# A minibinder interface with a SiaC family regulatory phosphoprotein domain

Target, a SiaC family regulatory phosphoprotein domain-containing protein from unclassified Candidatus Cloacimonadota (possibly one domain of it): MEPYILTATKYTPYIELDLNMGTLKIIGDSYPENALELYQPLFTKIDVYFAEKIQILDIYLQIDYLNTSSSKMLIDFFTKLSEYFDKGNQISAIWKYPEDDEDYREQCMMFLEEAHFPYQLVGSAY

Starting design, an 85-residue minibinder: NPPRKRRKGKGDMTPGQREKARKELLAILKAVFLRTDDPDILKQAQVFRDAFEDGDLKEFKKQKKIMTPIAERLIAEDAARKAAQ

Modelled complex:
Amino acid sequence: MEPYILTATKYTPYIELDLNMGTLKIIGDSYPENALELYQPLFTKIDVYFAEKIQILDIYLQIDYLNTSSSKMLIDFFTKLSEYFDKGNQISAIWKYPEDDEDYREQCMMFLEEAHFPYQLVGSAY
Amino acid sequence: NPPRKRRKGKGDMTPGQREKARKELLAILKAVFLRTDDPDILKQAQVFRDAFEDGDLKEFKKQKKIMTPIAERLIAEDAARKAAQ
Repeated sequence: MEPYILTATKYTPYIELDLNMGTLKIIGDSYPENALELYQPLFTKIDVYFAEKIQILDIYLQIDYLNTSSSKMLIDFFTKLSEYFDKGNQISAIWKYPEDDEDYREQCMMFLEEAHFPYQLVGSAY
Repeated sequence: NPPRKRRKGKGDMTPGQREKARKELLAILKAVFLRTDDPDILKQAQVFRDAFEDGDLKEFKKQKKIMTPIAERLIAEDAARKAAQ
């Protein structure tokens, strides 16, 4: 199974889904004009991944900006991941953010506080 | 429409006004994002968020007046839907 990889652009993040390792990485800013087109192929692959058996997915996020359409997609994604977690899948997330950005830290918590799966929100110097 | 990126340190909000505005913004955005896919509402939410990111207090208050009844309606509709289940 080949990894699903999107290279970063000015407006979209690096995305790497490695289903052999059970890992998802999203790194960079997200402000596309069409967030559905960007994220739907990724979400479809993850839906298939969880469809047949109990799986592991470890999620790494380092996103410095999300426009509102990306934010909506991410909340829907976390809602779906919580449903998979409730069915017994092993899901976790680490979200790194710039440690001096309290506005952004609170925005990250908007997504994470509804999550059913374990997560860490980590301030980092960068 | 070109994508818009966050801007730090601009506008006329004081730190206290910015902290209050941030909490108001995030409560409204969460209510909206959990309850609707409507692209017109999501576009309006982007305008509201942009006003906060710009630090533009006058525009933020204007957008809050637009977004507050939308969020309240969505919350009420969601509560009614769940009560009917």

The target site combines a loop running from Asp64 to Asn67, a helix carrying Thr68, Ser71, Lys72 and Ile75, and a largely acidic helix carrying Asp103, Glu106, Gln107, Met110, Glu113 and Glu114. The binder meets it with two helices and an N-terminal loop rich in basic residues.

All structures are modelled, and every effect comes from comparing predicted interfaces, not from measurement. Each variant is compared with the baseline, the best design up to that point.

## Helix 2 and the N-terminal loop

R4H/Q46S scores above the starting design. In the binder's N-terminal loop, Arg4 forms a backbone hydrogen bond to target Tyr65, which His4 only grazes. On helix 2, Ser46 keeps the packing and a hydrogen bond that Gln46 has with target Thr68, but gives up the bond to its backbone. Binder Arg49 also gains packing against target Asn67. The shorter serine may let helix 2 settle more closely, although neither substitution can be credited alone. This variant becomes the baseline.

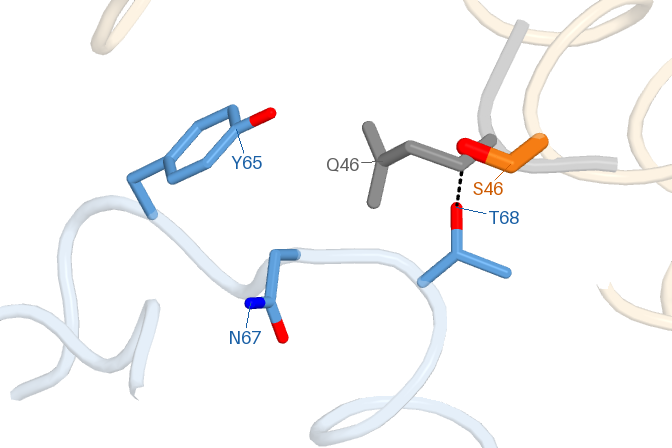
Q46S near target Tyr65, Asn67 and Thr68, with the old side chain in gray, the new one in orange and target residues in blue. Here and below, any dashes link polar atoms that lie close in one sampled model; the description keeps to bonds found in a majority of the models.

L42I, on helix 2, leaves predicted binding unchanged. Binder Leu42 and Ile42 both pack against target Lys72, whose long aliphatic stem appears to accept either branching pattern. The baseline keeps leucine.

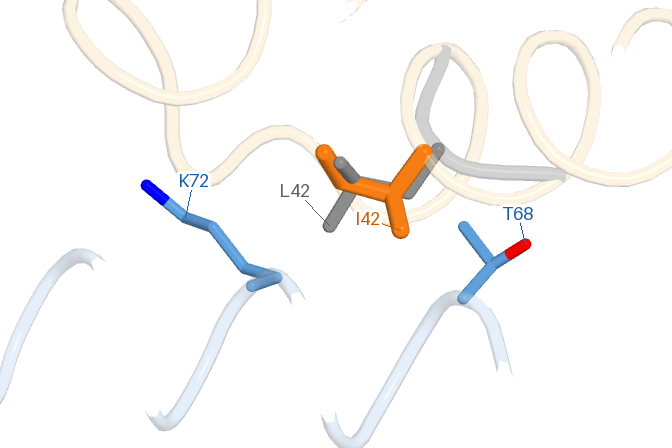
L42I with target Thr68 and Lys72.

## Helix 1 and the acidic patch

With K30M, on helix 1, predicted affinity falls. Binder Lys30 packs against target Met110 and Glu114 and forms salt bridges with Glu113 and Glu114. Methionine has a similar length but no charge, and it packs instead against target Ile75, Met110 and Phe111. Nearby, binder Leu26 gains contact with target Met110 while binder Phe33 loses it, and binder Arg49 no longer packs against target Asn67. The new hydrophobic contacts apparently do not make up for what is lost.

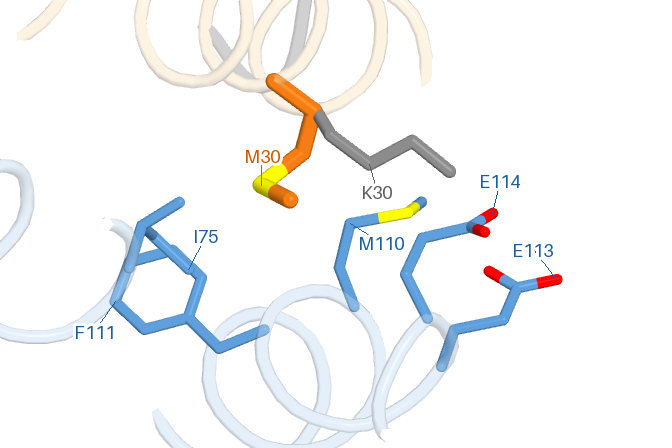
K30M with target Ile75, Met110, Phe111, Glu113 and Glu114.

K30R is also a poorer predicted binder than the baseline. Binder Arg30 reproduces both the salt bridges and the packing of lysine, so the contacts do not explain the decline. Taken with K30M, it suggests that neither charge nor length is sufficient, and that the slim shape of lysine may matter too. Lys30 is retained.

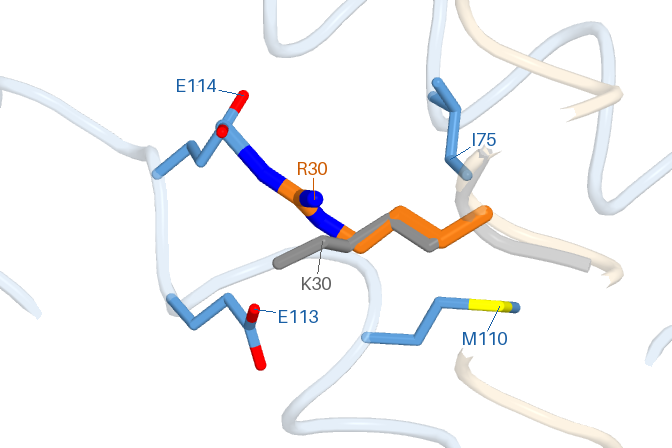
K30R with target Ile75, Met110, Glu113 and Glu114.

## The N-terminal loop and the contacts around Thr68

H4R/K5R, in the binder's N-terminal loop, scores level with the baseline. His4 only brushes target Tyr65, and Arg4 has no persistent contact. Binder Lys5 lightly touches target Asp29 and Asp64, whereas Arg5 lightly touches Tyr65. Exchanging such marginal contacts seems to matter little, and the pair is not kept. Since restoring Arg4 has no evident cost here, the earlier gain may owe more to Ser46.

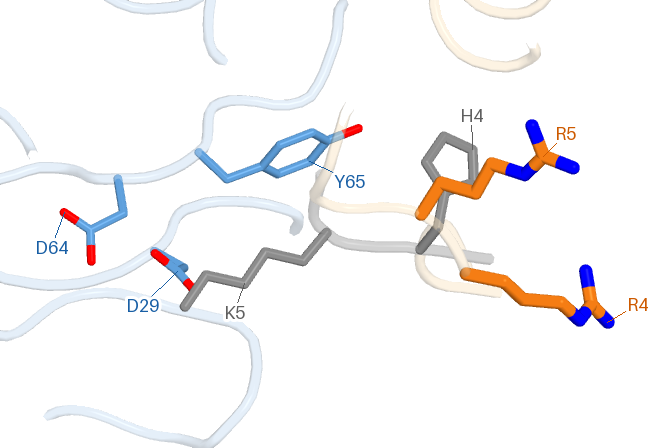
H4R/K5R with target Asp29, Asp64 and Tyr65.

Predicted affinity is much lower for K23A/S46Q. On helix 1, alanine removes the salt bridge from binder Lys23 to target Glu106, and the neighbouring Arg22 loses its own bridge to that glutamate. On helix 2, Gln46 recovers the hydrogen bond to the backbone of target Thr68, but the packing of binder Arg49 against target Asn67 disappears. Both the lost charge pairing and the longer side chain at position 46 could contribute, and this variant cannot separate them. Both substitutions are discarded.

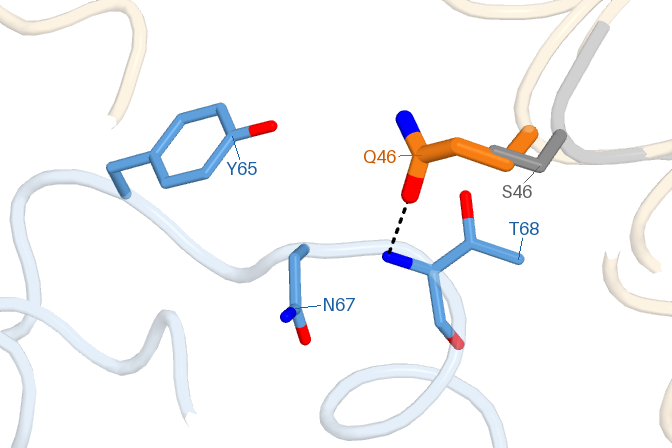
S46Q with target Tyr65, Asn67 and Thr68.

P2F makes no appreciable difference to predicted binding. Binder Pro2, near the tip of the N-terminal loop, has only a glancing contact with target Tyr31, and the phenylalanine ring finds no stable partner. Proline stays.

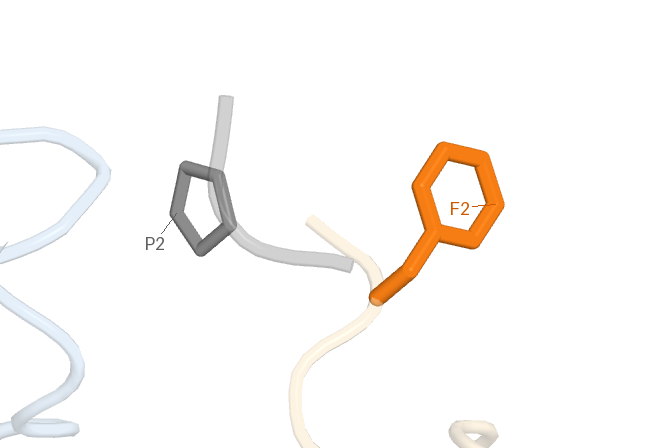
P2F, with the old binder superposed on the new pose and no target residue close enough to be drawn.

H4L likewise scores about the same as the baseline. Binder Leu4 skims target Tyr31 as well as the Tyr65 that histidine brushes, but packs firmly against neither. A hydrophobic side chain probably gains little where it is so lightly buried, and His4 remains.

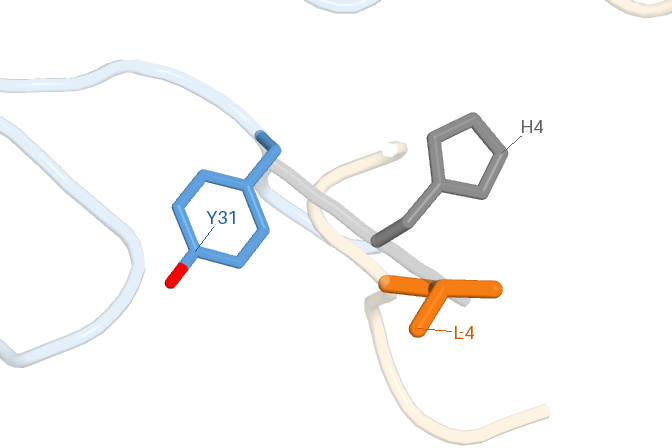
H4L with target Tyr31, the old binder superposed on the new pose.

## The target helix from Thr68 to Ile75

F33N, on helix 1, scores far below the baseline. Binder Phe33 lies against target Thr68, Ser71, Lys72, Ile75 and Met110, and forms a backbone hydrogen bond with Lys72. With asparagine, the binder cannot be placed on the target with confidence, so its new contacts are unknown. A short, polar amide is probably a poor occupant of a site lined by Ile75, Met110 and the stem of Lys72. The baseline is unchanged.

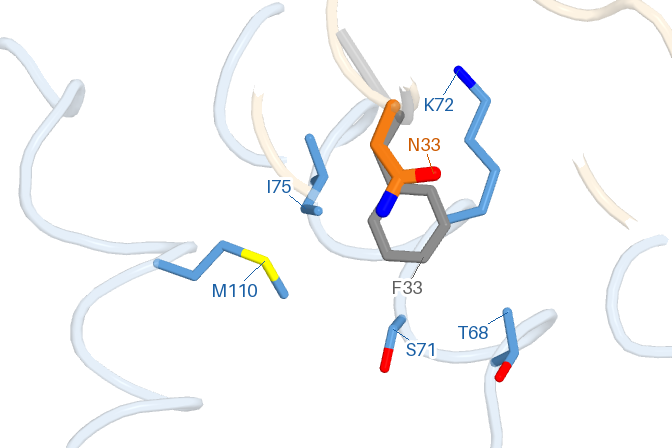
F33N with target Thr68, Ser71, Lys72, Ile75 and Met110.

S46Y sharply reduces predicted binding. The tyrosine on binder helix 2 packs against target Thr68 and Ser69 but lacks the hydrogen bond that serine makes to Thr68. As in the variant with Gln46, binder Arg49 loses its packing against target Asn67. A bulky ring may hold helix 2 away from the target loop, and serine is kept.

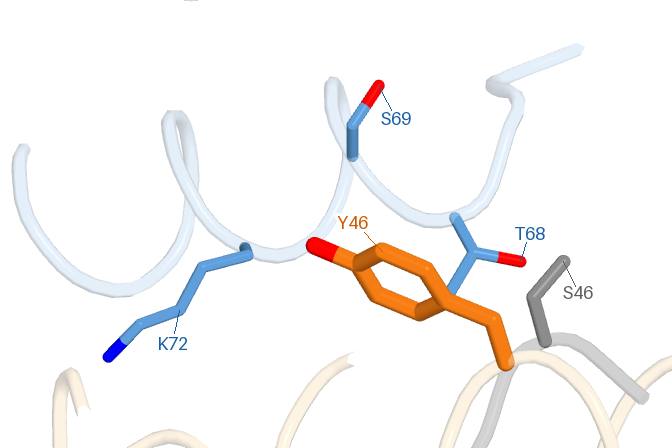
S46Y with target Thr68, Ser69 and Lys72.

Predicted affinity rises with F33L. Binder Leu33 retains the packing against target Ser71, Lys72 and Ile75 and the backbone hydrogen bond with Lys72, but does not reach Thr68 or Met110 as phenylalanine does. The contacts alone therefore do not explain the gain. Leucine preserves the hydrophobic character that asparagine lacks, and may fit between the two proteins more easily than a rigid ring. F33L joins R4H/Q46S in the new baseline.

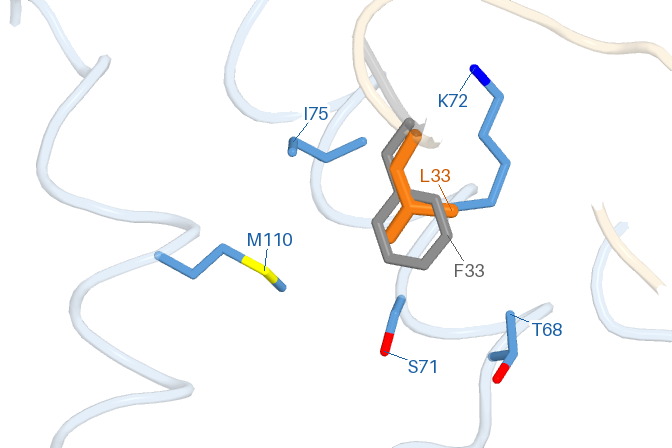
F33L with target Thr68, Ser71, Lys72, Ile75 and Met110.

## Helix 2 and the loop around Tyr65

L42I/R49Y, both on helix 2, scores on a par with this baseline. Binder Leu42 now only grazes target Thr68 and Lys72, whereas Ile42 packs against Lys72. Binder Arg49 packs against target Asn67 and hydrogen bonds to Ser71, Gln107 and the backbone of Leu66. Tyr49 keeps the bond to Gln107 and packs against target Tyr65 and Gln107, while binder Glu53 loses its hydrogen bond to Tyr65. The added packing may offset the lost polar contacts. The pair is not carried forward.

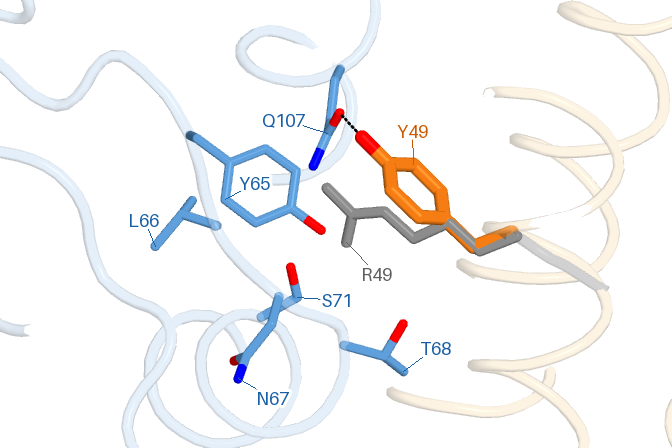
R49Y with target Tyr65, Leu66, Asn67, Thr68, Ser71 and Gln107.

L42I alone, now alongside Leu33, again leaves predicted affinity unchanged. Binder Ile42 makes firmer contact with target Lys72 than leucine does, with no evident benefit, and is not adopted. This suggests that R49Y is also close to neutral in the preceding pair.

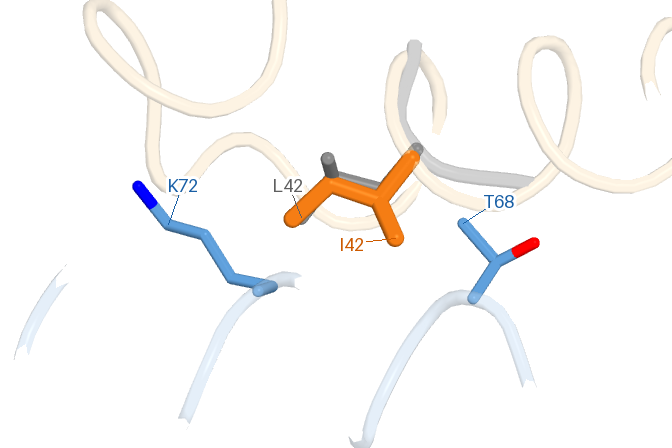
L42I with target Thr68 and Lys72.

For D50N, predicted binding is essentially the same. Position 50 lies beside Arg49 on binder helix 2, but neither aspartate nor asparagine holds a contact with the target. Removing the negative charge thus makes or breaks no direct interaction, and Asp50 stays.

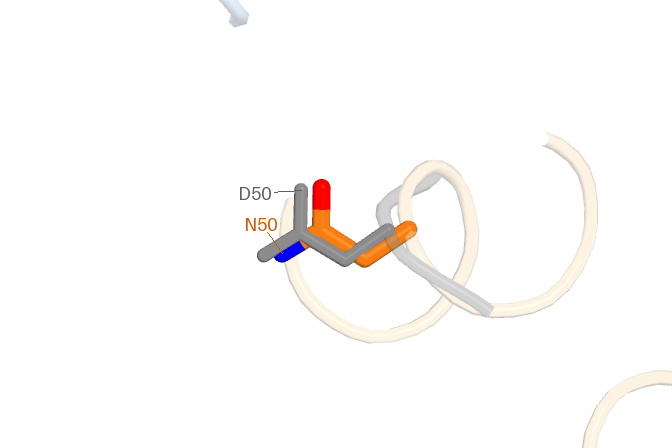
D50N, with no target residue close enough to be drawn.

R49F scores neither above nor below the baseline. Binder Phe49 packs against target Tyr65 and Gln107, as tyrosine does, but can form none of arginine's side-chain hydrogen bonds. The bond from binder Glu53 to target Tyr65 is again lost. This part of the target appears to accept either a polar network or aromatic packing, and the baseline retains Arg49.

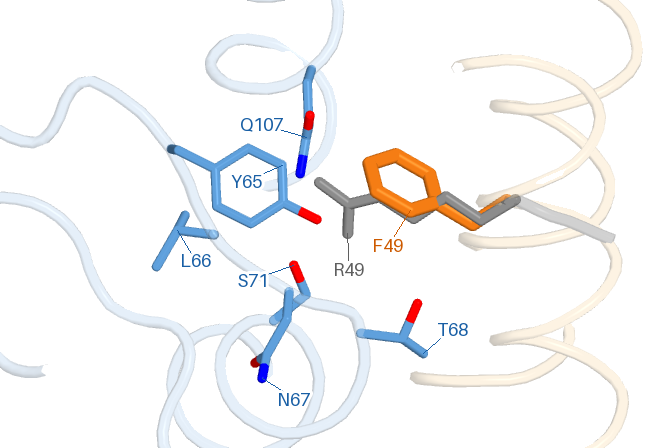
R49F with target Tyr65, Leu66, Asn67, Thr68, Ser71 and Gln107.

## The N-terminal loop and the helical contacts

R6K has no clear effect on predicted affinity. Binder Arg6, in the N-terminal loop, touches target Tyr65 and Asp101 in the starting design but has no lasting contact in the baseline, and neither does Lys6. Binder Pro2 gains packing against target Asp29 without apparent benefit. The substitution is not kept.

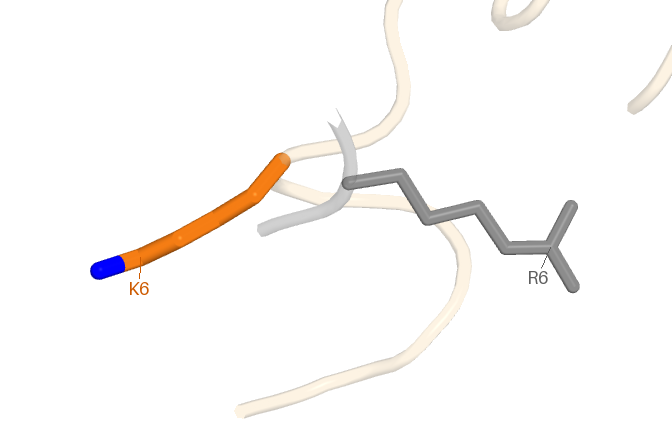
R6K, with no target residue close enough to be drawn.

P2Y/S46R is a poorer predicted binder. Neither Pro2 nor Tyr2 in the binder's loop engages the target consistently, and both Ser46 and Arg46 on helix 2 pack against target Thr68, so the contacts show no cause. The neutral result for P2F and the other losses with large residues at position 46 point toward the arginine, though it is not tested alone. The baseline stands.

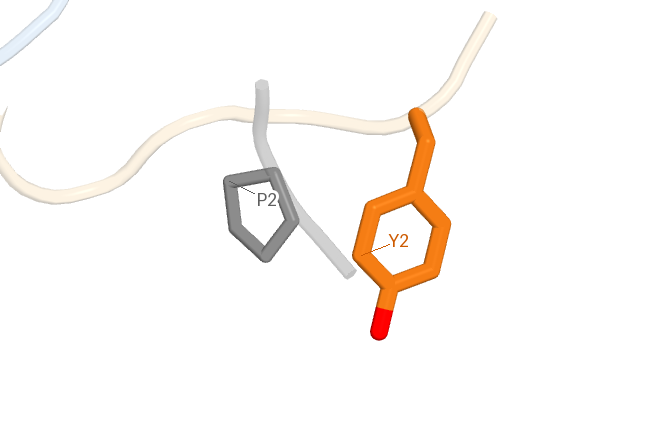
P2Y, with the old binder superposed on the new pose and no target residue close enough to be drawn.

With L26I/L33K, both on helix 1, predicted affinity falls steeply. In the baseline, binder Leu26 packs against target Glu106 and Gln107, and Leu33 against target Ser71, Lys72 and Ile75. The variant yields no reliable binding arrangement. Lys33 would put a positive charge in a largely nonpolar site beside target Lys72, while the β-branched Ile26 is less suited to a helix than leucine. Either could contribute, although F33N shows that a polar residue at position 33 can be enough for a large loss. Neither is retained.

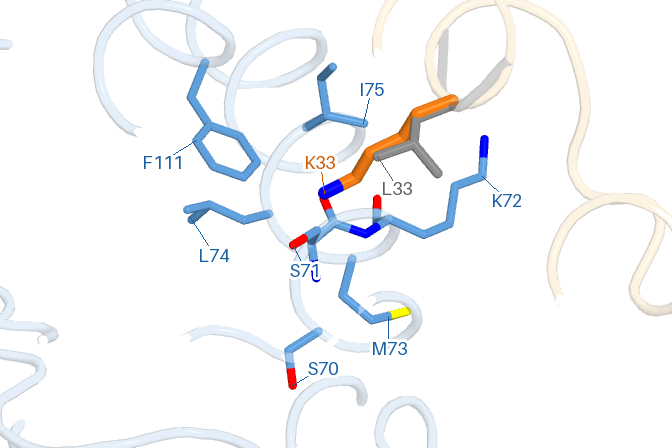
L33K with target Ser70, Ser71, Lys72, Met73, Leu74, Ile75 and Phe111, the variant superposed on the earlier design's pose.

## What the predictions favor

The best design carries R4H/F33L/Q46S. It scores far above the starting design, and its interface is predicted with confidence.

Final design: NPPHKRRKGKGDMTPGQREKARKELLAILKAVLLRTDDPDILKQASVFRDAFEDGDLKEFKKQKKIMTPIAERLIAEDAARKAAQ

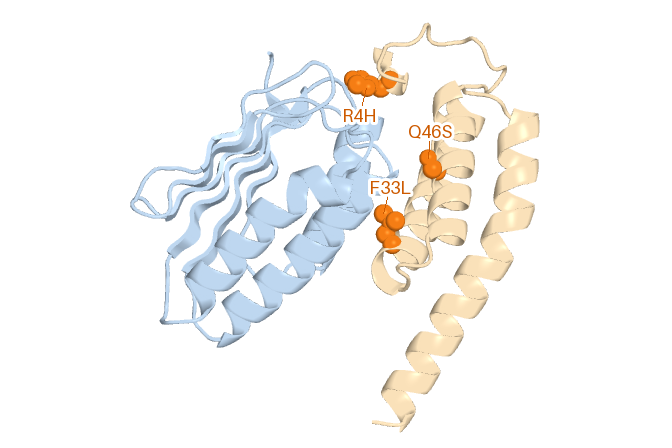
The final complex, with the target in pale blue, the binder in pale orange and side chains that differ from the start as orange spheres.

The predictions favor a hydrophobic residue at binder position 33, against target Ser71, Lys72 and Ile75, with leucine preferred to phenylalanine. Binder Leu26, Leu29 and Leu34 extend this packing to target Glu106, Gln107, Met110 and Ile75. Basic residues on helix 1 complement the target's acidic helix: Lys30 pairs with Glu113 and Glu114 and is preferred to arginine or methionine, while Arg22 pairs with Asp103 and Glu106.

On binder helix 2, the small serine is favored at position 46, opposite target Thr68. Position 49 accepts arginine or an aromatic ring near target Tyr65 and Gln107, and position 42 accepts leucine or isoleucine. Position 50 and the N-terminal loop appear indifferent to the substitutions tried.

The changes to avoid are polar or charged residues at binder position 33, large side chains at position 46 and replacement of Lys30. Removing Lys23 is also suspect, although that evidence comes only from a paired substitution.